The target was the regulatory protein RecX from Eubacteriales, a member of a family known for modulating the recombinase RecA. The site was a largely helical surface with an adjoining loop, and the binder was a nanobody of 113 residues. None of the structures or effects described here was tested experimentally; all are model predictions.

Target sequence, possibly one domain of the protein: MMRRARDVQSPDLRTLSREELEEVYRKTLDLAAKLLSYRALSASALREKLIDKGCAEEAADYALAYLQEHGFQDDRKYAESTVRSYTRRGYGTLRIRQELRRRGIERDDADAVMEDCEPDLDAMLALLDKRLHGDLSDRKEVNKAVAALQRRGFLWEDIRRALNEYGASIDADFD

Starting nanobody: QVQLQESGGGLVQAGGSLRLSCAASGNISSIFIMGWYRQAPGKEREFVAAILRSGIANYADSVKGRFTISRDNAKNTVYLQMNSLKPEDTAVYYCASDDSNYWGQGTQVTVSS

The two are predicted to dock like this:
Amino acid sequence: MMRRARDVQSPDLRTLSREELEEVYRKTLDLAAKLLSYRALSASALREKLIDKGCAEEAADYALAYLQEHGFQDDRKYAESTVRSYTRRGYGTLRIRQELRRRGIERDDADAVMEDCEPDLDAMLALLDKRLHGDLSDRKEVNKAVAALQRRGFLWEDIRRALNEYGASIDADFD
Amino acid sequence: QVQLQESGGGLVQAGGSLRLSCAASGNISSIFIMGWYRQAPGKEREFVAAILRSGIANYADSVKGRFTISRDNAKNTVYLQMNSLKPEDTAVYYCASDDSNYWGQGTQVTVSS
């Protein structure tokens, strides 16, 4: 029979002396900082890791607030960095939003960073050119290129804009 | 009560380097965060860098890659290595800790073009 570790998880904070409580909070804060030293984490992911390691919820919330106040944890900056990284890898809006959710970024922060993010038109144009070589006349090949962009998470309205720009660039080259 | 003492400021040409030091008086084993702020004439004090007891550092975007903060926990001293200095870095640099309500006295850094 597997026992849940109520007996061994964490002390009831209400029974601690002032000095004992301060020590619990300090240890939780040190652990939070150590976890961040391994990699950047969202607030929710860091909180979850602290709880999984046996920290009291109140101590985890204190540690998060303290690190955020002093600039060592910031979901907005973490989300911005994620968007930049995935954009450089050639991913579109749908794939980037999926990754933000997977990392525990709240919808409001995700919406804010995506509002300032434009789809990488040059990445879409490079893929179109690699597949089409300046030829828009073969409908099968155009459809395959569109499907490739869709698999990378680009929205149809962005793909349509990229196709129009690609077509315009071909015409300009002839001029 | 903790007393902070900055040193290492001075006049330097653009592109040069300086190393600031901040020593906390007394035995303060529980200082979790130490760091640097700066204030140029007519401007608000702004964050430069901070370091946790564990050694993890945080930098303002304007100094990232040029400044390095480090800490000697046995001496309760933090250092700021400032490389590739620019005229925009001219300011009074202040040391602070999370265990003190007081700023250090500050040290003047002047970067000439």

Numbering is sequential along each chain and follows no antibody scheme. On the target, helices supplied Arg26, Leu29, Asp30, Ala33, Lys34, Leu36, Ser37, Tyr62, Tyr66, Leu67 and His70, while the loop supplied Gly71 and Phe72. The nanobody initially met this site with Phe32 and Ile33 of CDR1, with Ala50, Leu52, Arg53, Ile56 and Asn58 of CDR2, and with Asp98 of CDR3. Each round mutated the best design so far, called the parent sequence, and was compared with it.

In round 1, L52Y+R53Y was predicted to be strongly unfavorable for binding. The binder's Leu52 had rested against target Phe72, while its Arg53 had formed a salt bridge with target Asp30, close to the like-charged Arg26. The variant could not be placed reliably on the target. Added bulk or the missing charge could have been responsible.

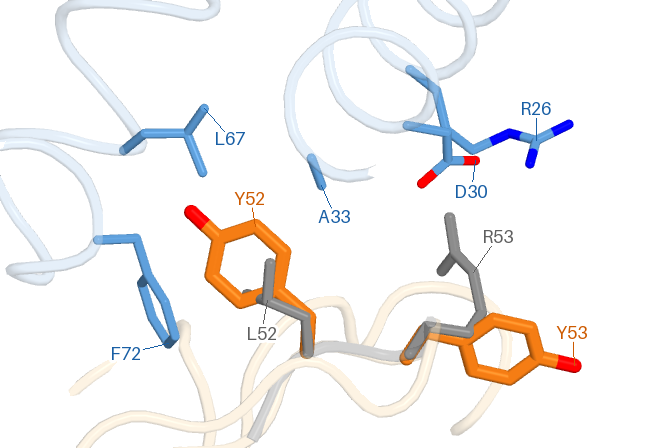
L52Y+R53Y overlaid on the parent's pose near target Arg26, Asp30 and Phe72, with old side chains gray, new ones orange and target residues blue. Here and below, any dashes link polar atoms that lie close in one sampled model; only those that persist from model to model count as bonds in the text.

In round 2, predicted binding after F32S+I56G+N58L was far worse than that of the parent sequence. Binder Phe32 had covered target Leu29, Ala33, Tyr66 and Leu67, Ile56 had met Ser37 and Phe72, and Asn58 had hydrogen-bonded to the backbone of His70 and Gly71. No dependable pose emerged, plausibly because two hydrophobic side chains and a hydrogen-bonding amide went at once.

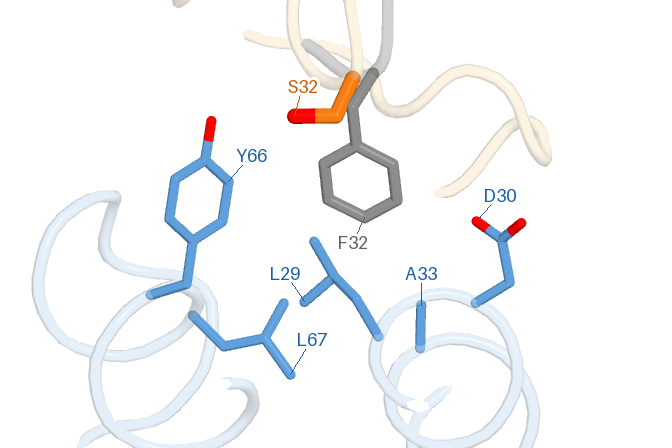
F32S overlaid on the parent's pose, with target Leu29, Ala33, Tyr66 and Leu67.

Round 3 introduced L52M, which left the modelled hold on the target about the same. The flexible methionine reached beyond target Phe72 to Leu29, Ala33 and Leu67, and binder Ser54 gained a hydrogen bond to the backbone of Ala33. However, binder Phe32 lost contact with Tyr66, so the changes may have cancelled. The mutation was not kept.

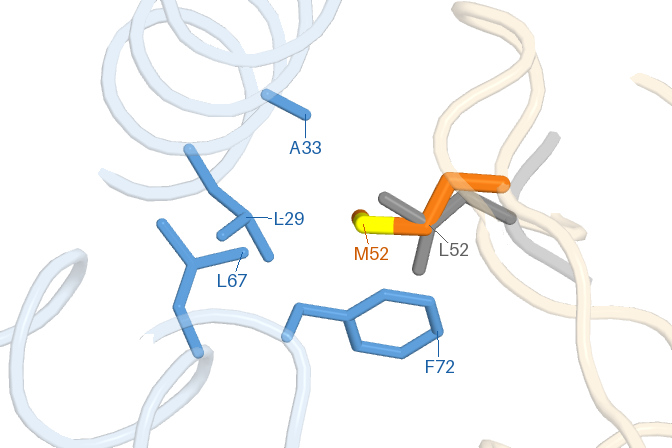
L52M with target Leu29, Ala33, Leu67 and Phe72.

In round 4, the prediction was that A50E+S54N would render the binder much less potent at binding the target. Binder Ala50 had lain against target Phe72, and Ser54 had only grazed Ala33. The variant's placement was uncertain. Burying a carboxylate against an aromatic ring was a plausible cost, though it was not tested alone.

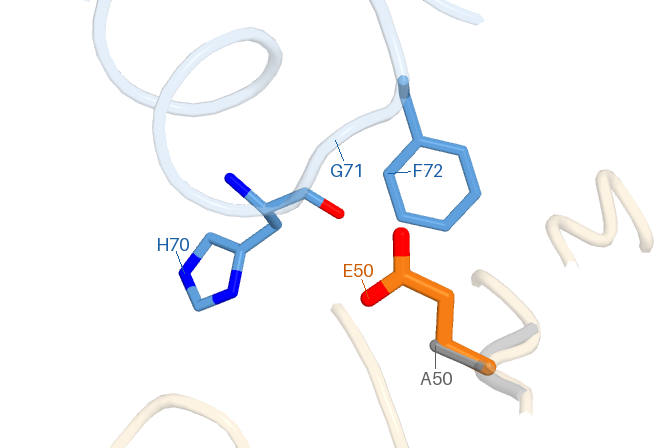
A50E overlaid on the parent's pose, with target His70, Gly71 and Phe72.

In round 5, F32Y+R53S lowered affinity sharply in silico. It added a hydroxyl where binder Phe32 faced the nonpolar patch around target Leu29, and removed the arginine that paired with target Asp30. Without a credible pose, neither change could be singled out.

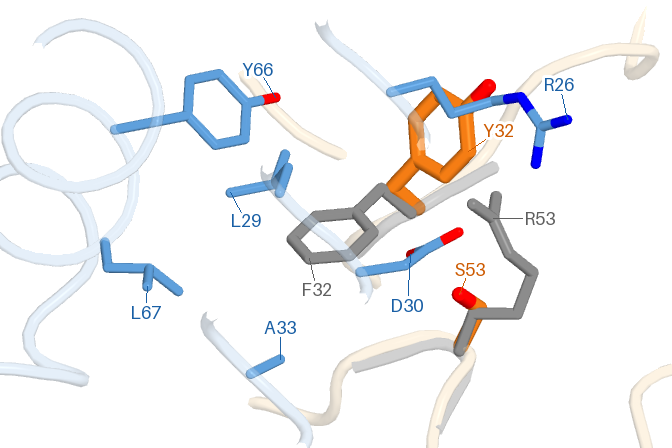
F32Y+R53S overlaid on the parent's pose, with target Arg26, Leu29, Asp30 and Tyr66.

In round 6, I33M+S54E was predicted to be favorable for binding. Binder Ile33 had touched target Tyr66 and His70, whereas methionine lay against His70 and Phe72. Glu54 reached farther than serine and settled against target Ala33 and Lys34. Its negative charge may have suited the lysine, although no salt bridge was seen. Both mutations entered the parent sequence.

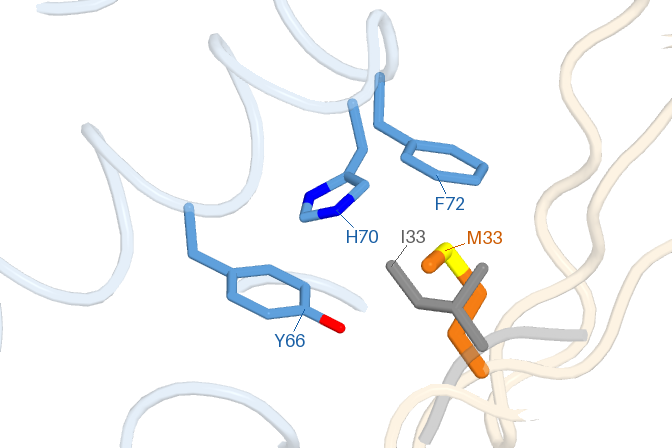
I33M with target Tyr66, His70 and Phe72.

In round 7, computed binding after M33K+N58K was far worse than that of the parent sequence. Yet binder Lys33 hydrogen-bonded to target His70 and stayed against Phe72, while Lys58 kept the asparagine's contacts, including its bond to the His70 backbone. These contacts did not explain the drop; partly burying two positive charges might have.

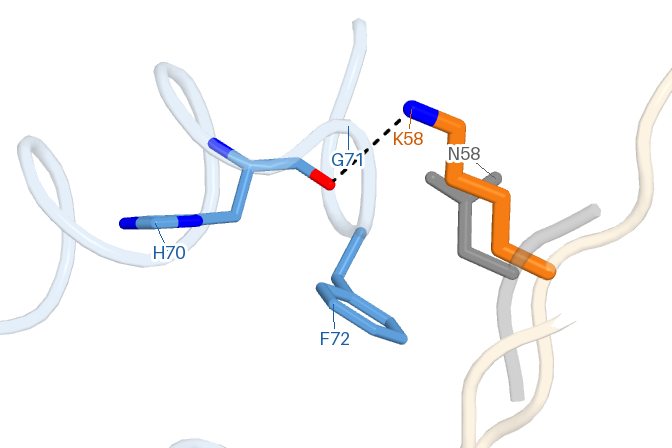
N58K with target His70, Gly71 and Phe72.

Round 8 brought E54G+A57V+N58G, and the predicted hold on the target became much looser. The glycines removed the binder side chains that had met target Ala33 and Lys34 and the stretch from His70 to Phe72, while valine enlarged a residue that had only brushed Phe72. No reliable pose was found, perhaps reflecting lost contact and a floppier CDR2.

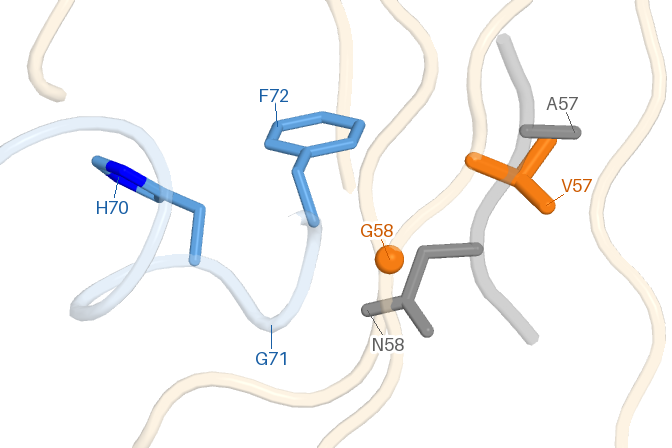
A57V+N58G with target His70, Gly71 and Phe72.

In round 9, F32L+R53W+E54N was expected to make the binder far less potent at binding the target. The binder's side chain over target Leu29 and Tyr66 shrank, and the charges facing target Asp30 and Lys34 both disappeared. The model did not settle on a pose, leaving each mutation's share unknown.

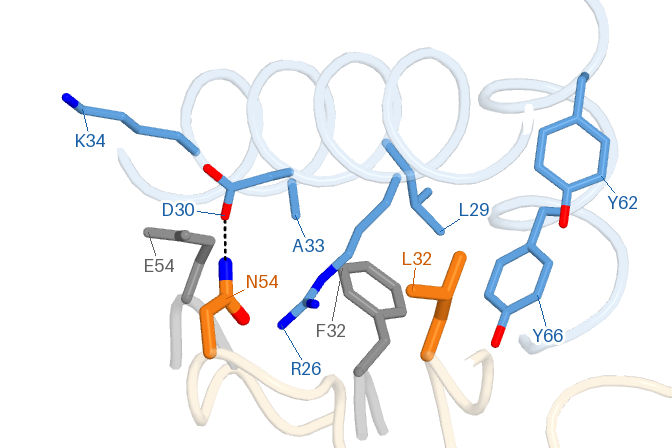
F32L+E54N with target Leu29, Asp30, Lys34 and Tyr66.

In round 10, F32L+R53Y+D98M greatly reduced affinity in silico, again without a trustworthy pose. Besides shortening binder residue 32, it removed the salt bridge to target Asp30 and the hydrogen bond from binder Asp98 to target Tyr66. Loss of Arg53 was a recurring suspect, but had always come with other mutations.

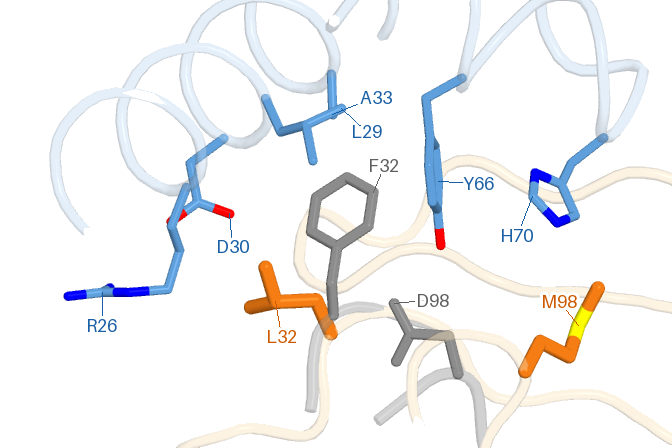
F32L+D98M overlaid on the parent's pose, with target Leu29, Tyr66 and His70.

In round 11, F32L+M33H+I56L was computed to be favorable for binding. Binder Leu32 kept target Leu29 and Tyr66, trading Asp30 and Ala33 for Arg26. His33 gave up Phe72 but stayed against His70 and hydrogen-bonded to Tyr66, a sensible match between polar rings. Leu56 retained Ala33, Leu36 and Phe72. All three mutations were carried forward, with no way to apportion credit. Leucine at 32 was evidently tolerated here, which pointed to its companion mutations in rounds 9 and 10.

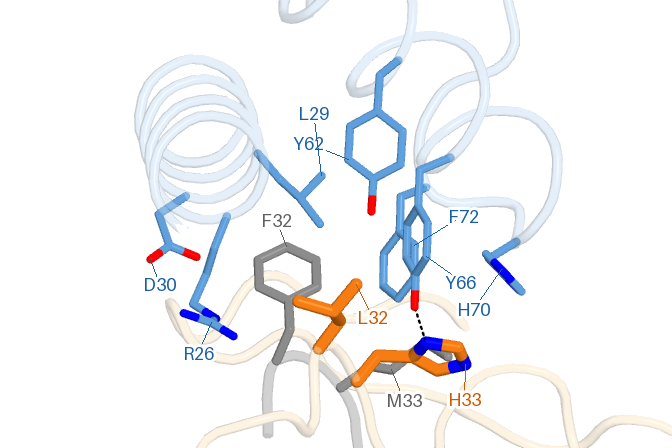
F32L+M33H with target Arg26, Leu29, Tyr66 and His70.

In round 12, predicted binding after D99R was better than that of the parent sequence. In the binder's CDR3, Asp99 had only skimmed target His70, and the arginine made no consistent contact at all. Binder Arg53 did nestle more closely against target Asp30. Direct contacts did not account for the gain, which may have come from altered charge or loop shape. D99R joined the parent sequence.

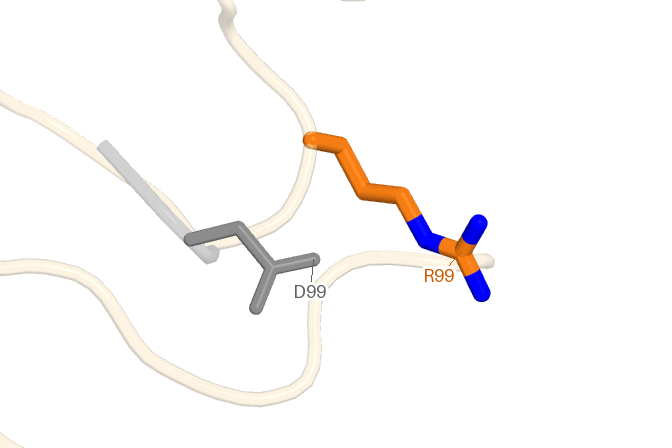
D99R with the old binder overlaid on the new pose and no target residue near enough to draw.

Round 13 tried A50H+I51S+R53I, which loosened the modelled hold on the target. Binder His50 kept target Phe72 and added a hydrogen bond to the His70 backbone, while residue 51 remained marginal. Ile53 lay against Ala33 and Lys34 instead of pairing with Asp30, and binder Glu54 lost its contacts with all three. The lost polar interactions probably outweighed the gains.

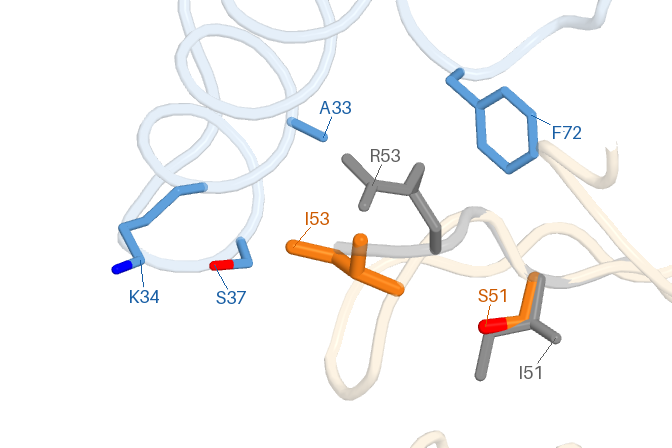
I51S+R53I, with the old binder overlaid on the new pose, near target Ala33, Lys34 and Phe72.

In round 14, L56G was predicted to render the binder much less potent at binding the target. In the parent's model, binder Leu56 had spanned target Ala33, Leu36, Ser37 and Phe72; glycine scarcely reached Phe72. Binder Leu52 and His33 picked up contacts, but Glu54 lost Ala33 and Lys34. This single mutation suggested that a hydrophobic side chain at 56 anchored CDR2.

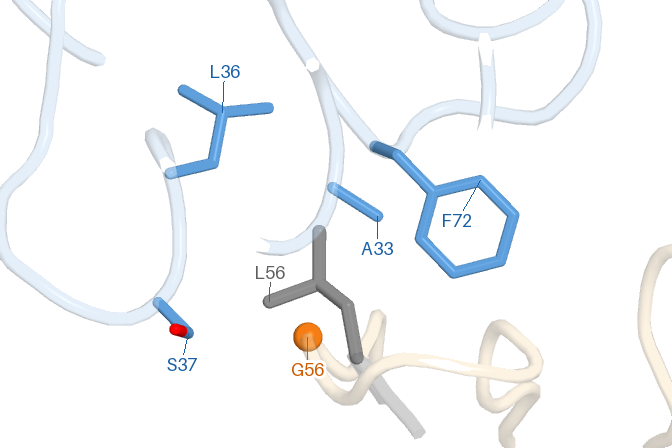
L56G with target Ala33, Leu36, Ser37 and Phe72.

In round 15, L52I+L56Y lowered affinity in silico. Binder Ile52 added target Leu29 and Ala33, and Tyr56 kept the leucine's partners while hydrogen-bonding to the Phe72 backbone. However, binder Arg53 fitted less snugly against Asp30, and Glu54 lost Ala33 and Lys34. The new shapes may have displaced that charged part of CDR2.

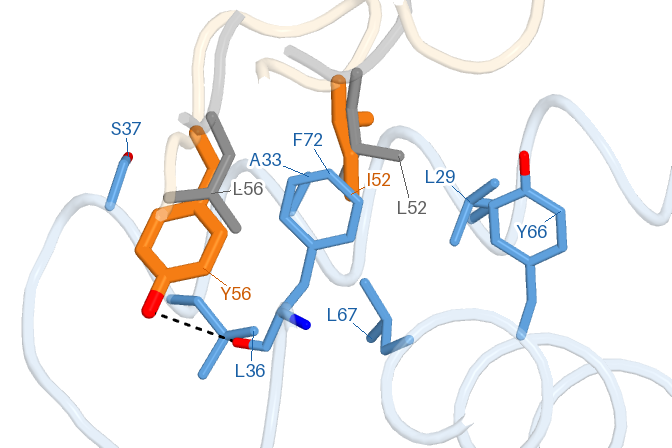
L52I+L56Y with target Leu29, Ala33, Leu36, Ser37 and Phe72.

In round 16, A50W was predicted to be unfavorable for binding. The binder's tryptophan touched target Phe72 just as alanine had, and found no new partner. The contacts gave no clear reason, though the large ring may have crowded the position.

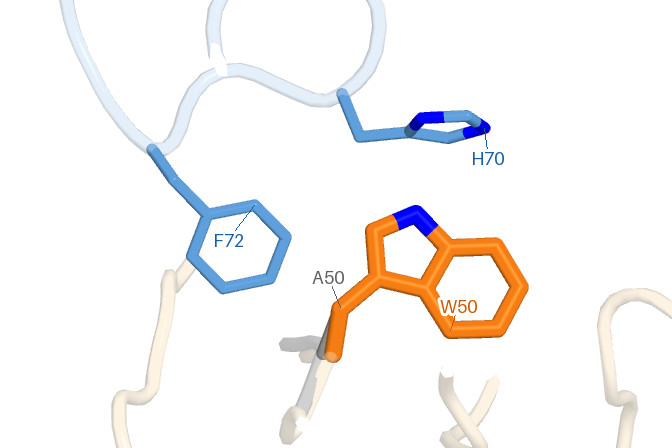
A50W with target His70 and Phe72.

In round 17, computed binding after E54Q was on par with that of the parent sequence. The binder's glutamine preserved the contacts with target Asp30, Ala33 and Lys34, suggesting that reach mattered more here than negative charge. Glu54 was retained.

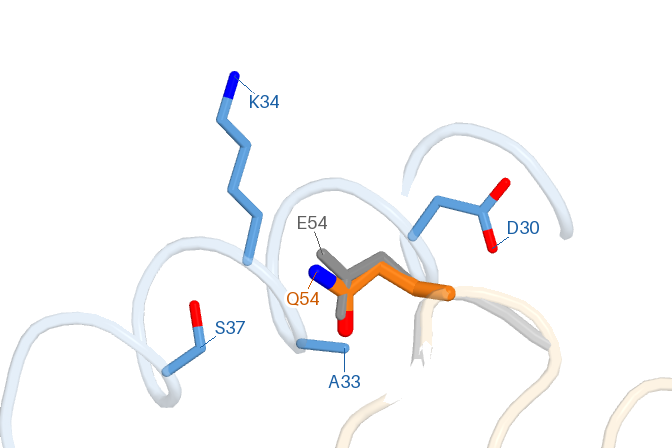
E54Q with target Asp30, Ala33 and Lys34.

Round 18 made L52Q, leaving the predicted hold on the target much looser. Binder Leu52 had sat against target Phe72, and the variant had no convincing pose. Since methionine had been tolerated in an earlier parent, the likely problem was a polar amide in hydrophobic surroundings.

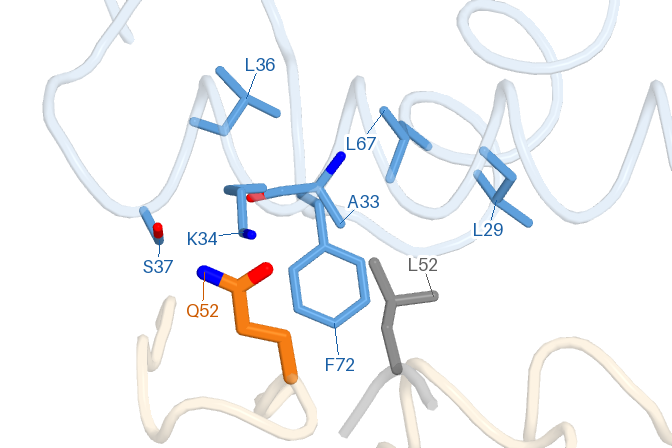
L52Q with target Leu29, Ala33, Leu36, Leu67 and Phe72.

The best design overall came from round 12 and differed from the start by F32L+I33H+S54E+I56L+D99R. It was predicted to bind far better than the starting nanobody, with moderate confidence in its interface.

Final nanobody: QVQLQESGGGLVQAGGSLRLSCAASGNISSILHMGWYRQAPGKEREFVAAILREGLANYADSVKGRFTISRDNAKNTVYLQMNSLKPEDTAVYYCASDRSNYWGQGTQVTVSS

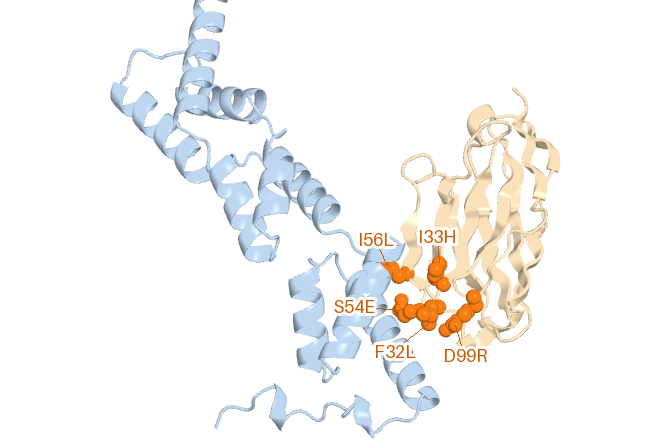
The final complex, with the target pale blue, the binder pale orange and side chains that differ from the start as orange spheres.

For this target, the predictions favored hydrophobic coverage of Phe72 and the neighboring helix. On the binder, that meant leucine at 56, leucine or methionine at 52, and a small alanine at 50. These rested on the firmest evidence, since glycine at 56, glutamine at 52 and tryptophan at 50 each weakened predicted binding on its own. Arginine at 99 was also favored alone, for unclear reasons.

Around that core, the predictions favored binder Leu32 against target Leu29 and Tyr66, His33 bonding to Tyr66, Arg53 pairing with Asp30, a long polar glutamate or glutamine at 54 beside Lys34, and Asn58 bonding to the backbone near Gly71. Every variant lacking Arg53 or Asn58 fared worse, though each also carried other mutations. The predictions argued for keeping both, for avoiding charged or polar groups in the hydrophobic core, and against adding bulk merely to gain contacts.